The target, an arsenate reductase from Chitinophagaceae: MITIYGIKNCDTMQKALKWLDARGTEYVFHNYKESGIDKATITEWLKQLPLDKVVNLRSTTYKELTAEEKAGVTDKTKAIALMMKHNSLIKRPLWDFGNGKFYLGWNEKELSELI

The starting design, a 70-residue minibinder: SPRLRRIYKENAQYFTPSEARLIIETINRTEELEEQYKKGEAEASQIEFYVQVFYGLVETAIERYKKENQ

Co-folded model of the target and the binder:
């Protein structure tokens, strides 16, 4: 069972969801803006995905952080807390394939080869 | 990184002591990653991540200074 994480009001997310529907792929969509995201889940992602890939430094949310918070994204523990507090800091889509492997982003060719 | 340290020096008048400390720490970490990169022990994307954090800190300090002095 694939779980795809992100927010609904995002062009890349909608493209990914429409693609899964068109393929007839069974999936769960986790909208972390509606449901939040827990520490354990982000911790599991960071075992495979490097912090610099997961954190969205280009977001308006990041630009509005305090200096201490901005510097803190380089520390795994502080970055996890910030991503739980400000879900827009998480790059999207984030894919859990249900086999212990994760993928970040959107690349139709790469995703076709992984599912 | 001579470039990041130059930018720091050129803008130092805008920084509080705590902002300066965060910026210098970020430069130091970036330089450590640059040395690791030369040895094949780090990725260019890690360096770019820290460089972006550096620019964000400098921008934040300058914007705070401008608001307080306008």
């Amino acid at each position: 069972m694939i779980t795809i994480y992100g927010i609904k009001n995002c062009d890349t997310m909608q493209k990914a969801l429409k693609w899964l529907d068109a393929r007839g792929t069974e999936y769960v969509f986790h909208n972390y803006k509606e449901s939040g995201i827990d520490k354990a889940t982000i911790t599991e992602w960071l075992k495979q995905l490097p912090l610099d890939k997961v954190v969205n430094l280009r977001s308006t949310t990041y630009k509005e952080l305090t200096a201490e918070e901005k510097a803190g994204v380089t520390d795994k523990t502080k970055a996890i807390a910030l991503m739980m507090k400000h879900n827009s800091l998480i790059k999207r889509p984030l894919w859990d394939f249900g086999n212990g492997k994760f993928y970040l982003g959107w690349n139709e060719k790469e995703l076709s080869e992984l599912i | 990184s001579p470039r990041l340290r130059r930018i720091y020096k050129e803008n130092a008048q805008y920084f509080t002591p705590s902002e300066a400390r965060l910026i210098i720490e970020t430069i130091n970490r970036t330089e450590e990653l640059e040395e690791q990169y030369k040895k094949g022990e780090a990725e260019a994307s890690q360096i770019e991540f820290y460089v972006q954090v550096f620019y964000g800190l400098v921008e934040t300090a300058i914007e705070r200074y401008k608001k307080e002095n306008q």

The site was a mostly helical patch of the target. From the binder's third helix, F49 lay against target D52, V55, L57, V73 and T74, with Y50 and V53 nearby, while S45 and T60 hydrogen-bonded to target D52 and K70. Binder L22 and L57 both rested on target A67 (each chain has an L57). All structures and outcomes here were computed, and none was measured. Each round mutated the best design so far, called the baseline.

## Round 1: I24L

With I24L, in the binder's second helix, predicted binding became much stronger, and this design became the baseline. Neither side chain had a steady target contact, but binder R21 gained a salt bridge to target E68. Leucine generally suits helices better than isoleucine, so the benefit may have been indirect.

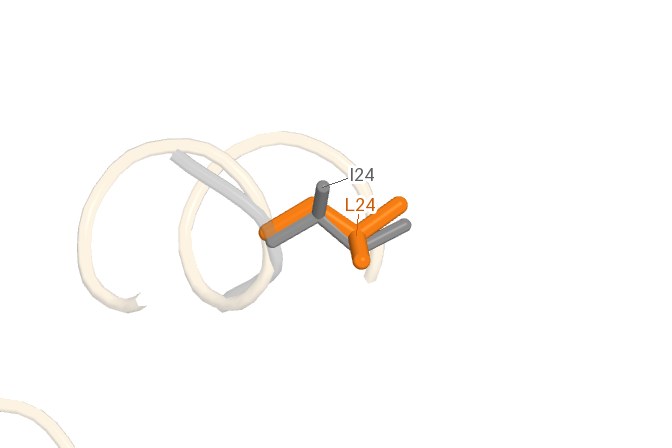
I24L, with the old side chain gray and the new one orange; target residues, blue in other close-ups, are too distant to appear. Dashes in these pictures mark polar contacts in a single prediction; a bond that most other predictions lack is treated as absent in the text.

## Round 2: L57F

L57F made predicted binding much weaker and was dropped. The binder's leucine had packed against target A67 and A71, whereas the mutant could not be placed reliably on the target. An aromatic ring may be too bulky for that spot.

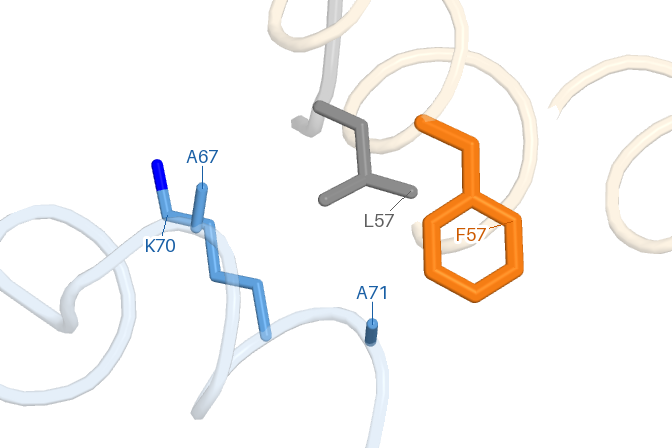
L57F beside target A67, K70 and A71.

## Round 3: S45K+Q46M

Predicted binding was essentially unchanged by S45K+Q46M, so the baseline stood. Lysine gave up serine's hydrogen bond and only grazed target D52, while methionine packed against that aspartate. Binder F49 also reached target L51, and Y50 hydrogen-bonded to the backbone of target T74. Gains and losses may have cancelled.

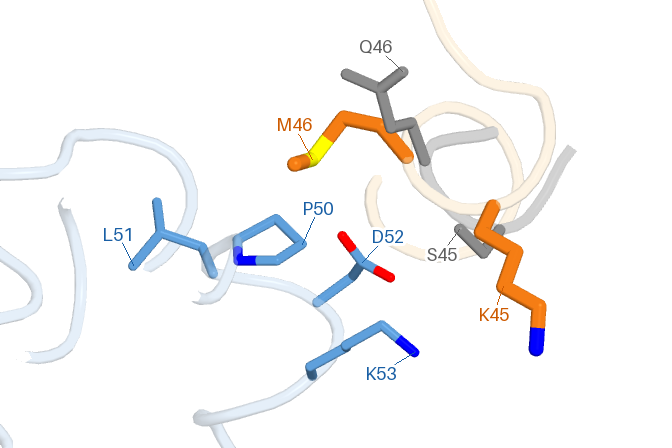
Q46M and S45K near target P50, L51, D52 and K53.

## Round 4: S45K+V53P+G56N

S45K+V53P+G56N weakened predicted binding sharply and was discarded. K45 had no steady contact, P53 added target V73 to valine's contacts, and N56 met target A71. The binder shifted, forming new contacts but pulling its R21 off target E68 and its L22 off A67 and E68. Proline disrupts helices and is a plausible cause, though it was not tested alone.

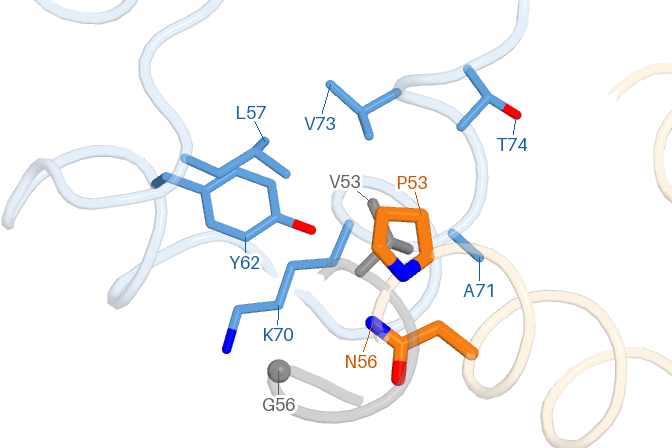
V53P and G56N with target L57, Y62, K70, A71, V73 and T74.

## Round 5: L22V

Predicted binding was far weaker with L22V, and leucine stayed. It had packed against target A67, E68 and A71, which the shorter valine merely brushed. Binder R21 also lost its salt bridge. This position seems to need leucine's reach.

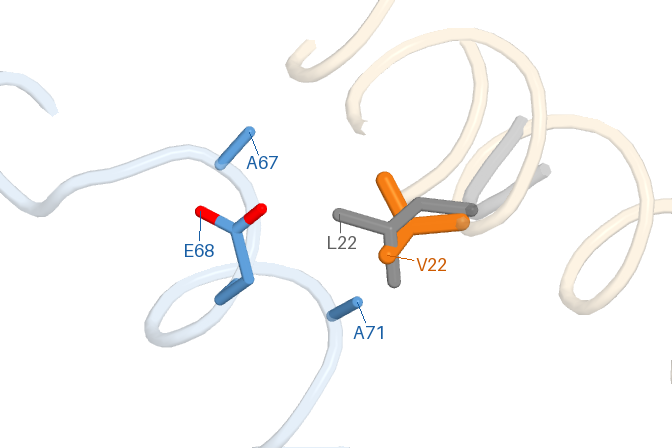
L22V opposite target A67, E68 and A71.

## Round 6: Q46A+F49Y+Y50Q

Q46A+F49Y+Y50Q gave much weaker predicted binding and was rejected. The contacts offer little explanation: A46 still grazed target D52, Q50 still packed on target T74, and Y49 kept phenylalanine's partners while adding a hydrogen bond to the backbone of target V73. Burying a hydroxyl can be costly, but no mutation was isolated.

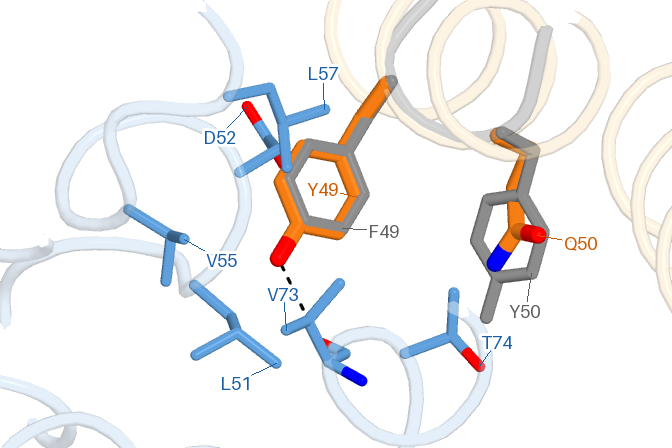
F49Y and Y50Q among target L51, D52, V55, L57, V73 and T74.

## Round 7: S45L

S45L caused a large fall in predicted binding and was not kept. Serine's hydrogen bond to target D52 gave way to packing against target K53. A hydrophobic residue may suit this charged edge poorly. The lost bond is probably not the whole story, since round 3 had tolerated its loss alongside Q46M.

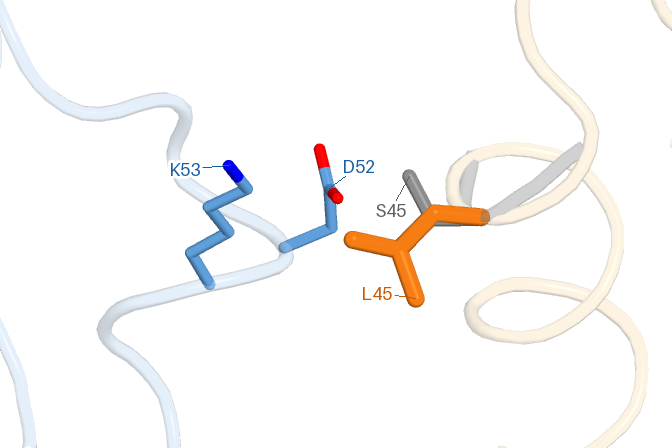
S45L next to target D52 and K53.

## Round 8: S18E+N28E

S18E+N28E strengthened predicted binding and became the baseline. Neither second-helix position touched the target steadily before or after, and binder R21 actually lost its salt bridge to target E68, which was evidently dispensable. The contacts do not explain the gain, although glutamate favors helices more than serine or asparagine does.

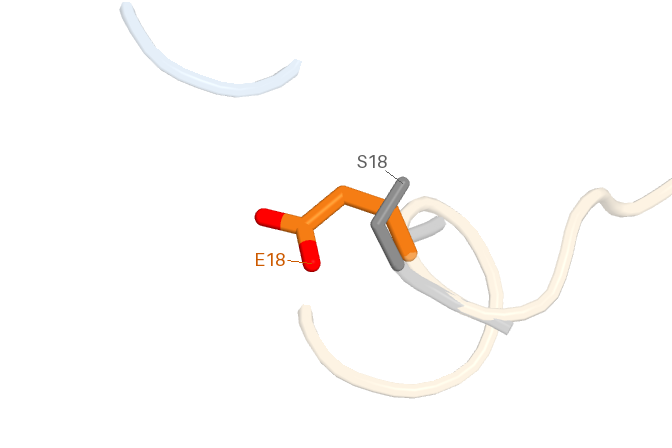
S18E, with no target residue near enough to be drawn.

## Round 9: E19D+F49L

After E19D+F49L, predicted binding was much weaker, and the baseline remained. Position 19 only skimmed target A67 in either form. Leucine at 49 lost phenylalanine's contacts with target V55 and V73, and binder V53 came away from target L57. The smaller side chain probably underfilled this hydrophobic patch, though E19D may have contributed.

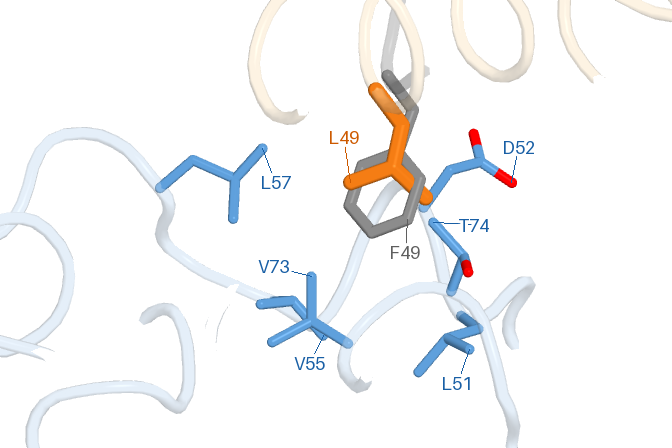
F49L facing target L51, D52, V55, L57, V73 and T74.

## Round 10: Q13K+Y50H+G56A

Predicted binding grew stronger with Q13K+Y50H+G56A, and all three were carried forward. Position 13, in the first helix, stayed clear of the target, and H50 packed on target T74 as tyrosine had. Where glycine had barely reached target K70, A56 packed against target Y62. Its methyl group may have added both contact and helix stability, but the credit cannot be divided. The gain came despite binder E18 now lying near the like-charged target E68.

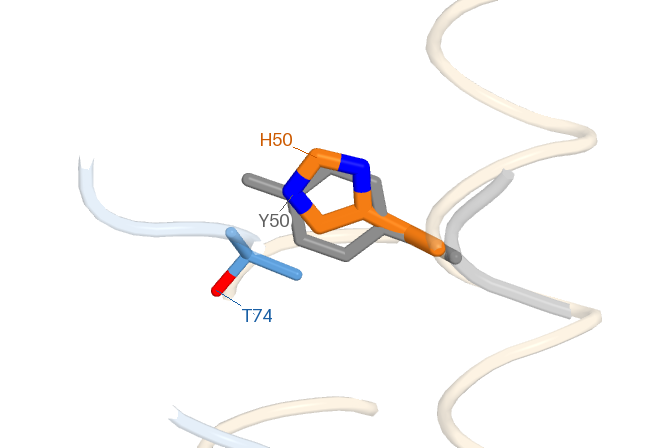
Y50H beside target T74.

## Round 11: Q52N+L57A+T60E

Q52N+L57A+T60E left predicted binding far weaker and was abandoned. In the baseline, binder Q52 packed on target L57, binder L57 on target A67 and A71, and T60 hydrogen-bonded to target K70. The mutant had no dependable bound arrangement. Shortening two packing side chains may have removed too much support, whatever glutamate could offer the lysine.

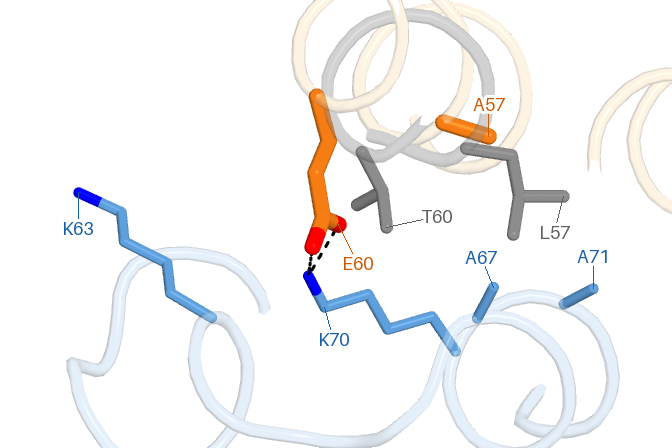
T60E and L57A near target K63, A67, K70 and A71.

## Round 12: L22F+F49R+Q52E

L22F+F49R+Q52E also weakened predicted binding greatly and was set aside. All three original residues had packed against the target, and the mutant's position was too uncertain to assign contacts. Putting charged arginine into the largely hydrophobic patch around target V55, L57 and V73 is one likely problem.

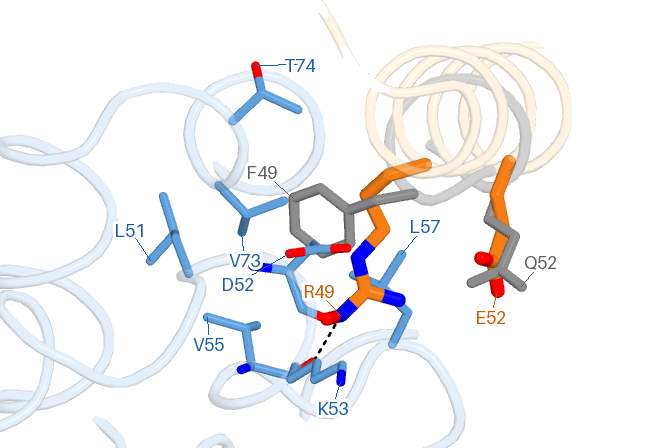
F49R and Q52E with target L51, D52, K53, V55, L57, V73 and T74.

## Round 13: A56H

A56H made no appreciable difference to predicted binding, so alanine was retained. Histidine kept the contact with target Y62, reached target K63 and hydrogen-bonded to the backbone of target L57. There was room for a larger residue, but the cost of taking its polar ring out of water may have offset the added contacts.

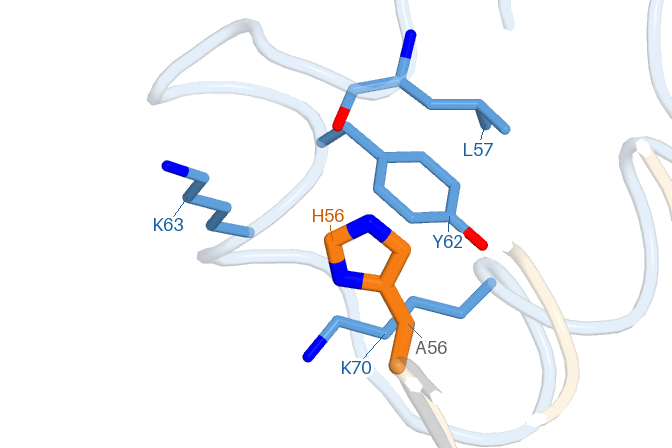
A56H among target L57, Y62, K63 and K70.

## Round 14: S45F+Q46N+V53I

Predicted binding was weaker with S45F+Q46N+V53I, which was not adopted. F45 packed against target P50, D52 and K53, while N46 took over hydrogen bonding to D52. I53 kept target L57 but exchanged target T74 for V73. The result echoed the poor showing of a hydrophobic residue at 45 in round 7, without singling it out.

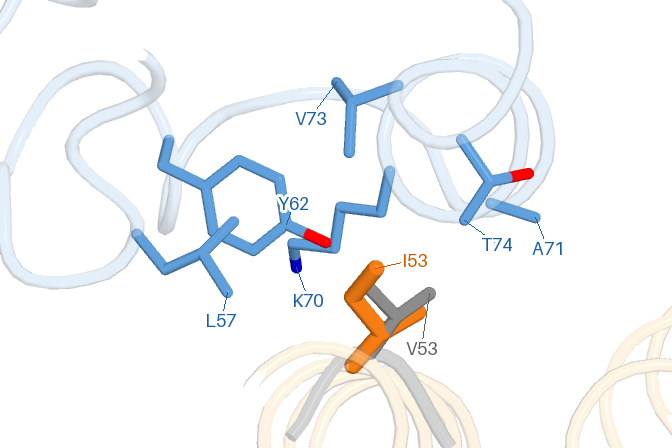
V53I with target L57, Y62, K70, A71, V73 and T74.

## Round 15: L57F

On the current baseline, L57F again made predicted binding much weaker and was dropped. This time the ring could be placed, against target A67, K70 and A71. Other contacts formed, but binder S45 lost its hydrogen bond to target D52 and binder Q52 left target L57. Accommodating the ring apparently disturbed the fit further along the helix.

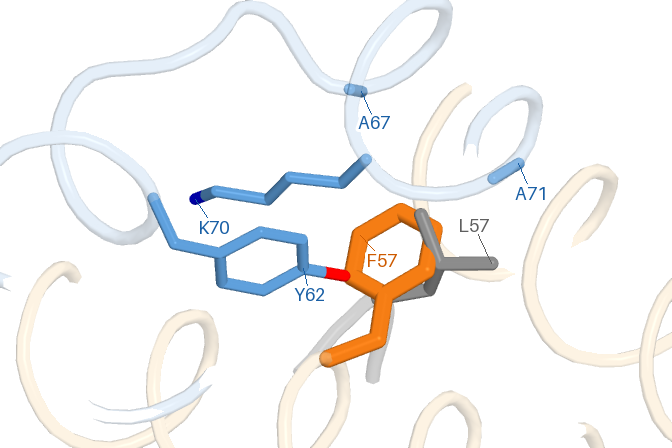
L57F near target Y62, A67, K70 and A71.

## Round 16: L57I

With L57I, predicted binding stayed about level, and leucine was kept. Isoleucine held target A71 but let go of A67, which binder T60 picked up. An aliphatic side chain of the same size thus seemed acceptable where phenylalanine was not.

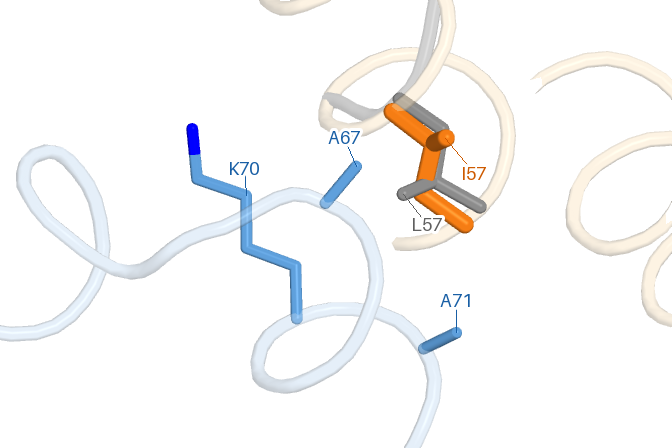
L57I opposite target A67, K70 and A71.

## Round 17: F49Y+L57F+T60D

F49Y+L57F+T60D produced far weaker predicted binding and was rejected. No trustworthy placement emerged to replace the packing of binder F49 and L57 or the hydrogen bond from T60 to target K70. L57F had been damaging alone, so this round says little about the other two mutations.

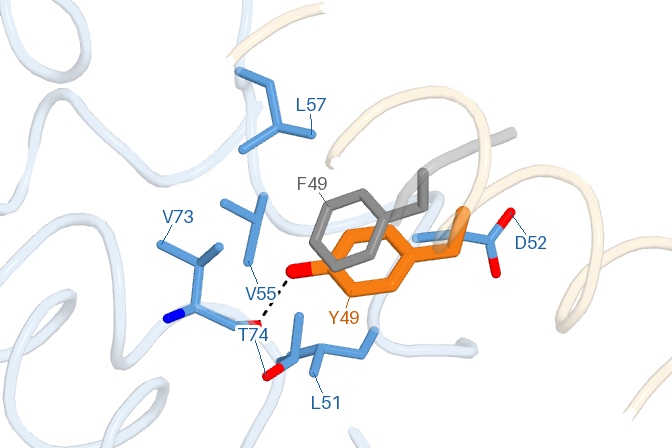
F49Y amid target L51, D52, V55, L57, V73 and T74.

## The resulting design

The best design was the baseline from round 10, carrying Q13K+S18E+I24L+N28E+Y50H+G56A. Its interface was modelled with confidence, and its predicted binding was much stronger than the starting design's.

Its sequence: SPRLRRIYKENAKYFTPEEARLILETIERTEELEEQYKKGEAEASQIEFHVQVFYALVETAIERYKKENQ

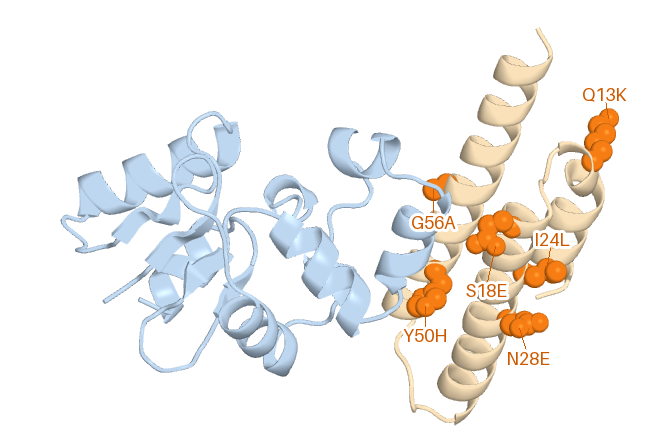
The final complex, with the target pale blue, the binder pale orange and the side chains changed from the start as orange spheres.

## What this target wants

The predictions favor a closely fitted hydrophobic core. On the binder, that means phenylalanine at 49 against target V55, L57 and V73, leucine at 22, and leucine or isoleucine at 57 by target A71. V53 and Q52 support this core by packing on target L57, although neither was varied alone.

Around the core, they favor small polar residues at binder 45 and 60, hydrogen-bonding to target D52 and K70, with firmer evidence at 45. Histidine at 50 and alanine at 56 were favored as part of a group, and histidine served about equally at 56. Helix-friendly residues away from the interface, especially leucine at 24, also accompanied predicted gains.

The clearest things to avoid are phenylalanine at binder 57, a shortened side chain at 22 and leucine at 45. Every replacement of F49, and proline at 53, also fared badly, though always with other mutations. Extra contacts alone were no guide to stronger predicted binding.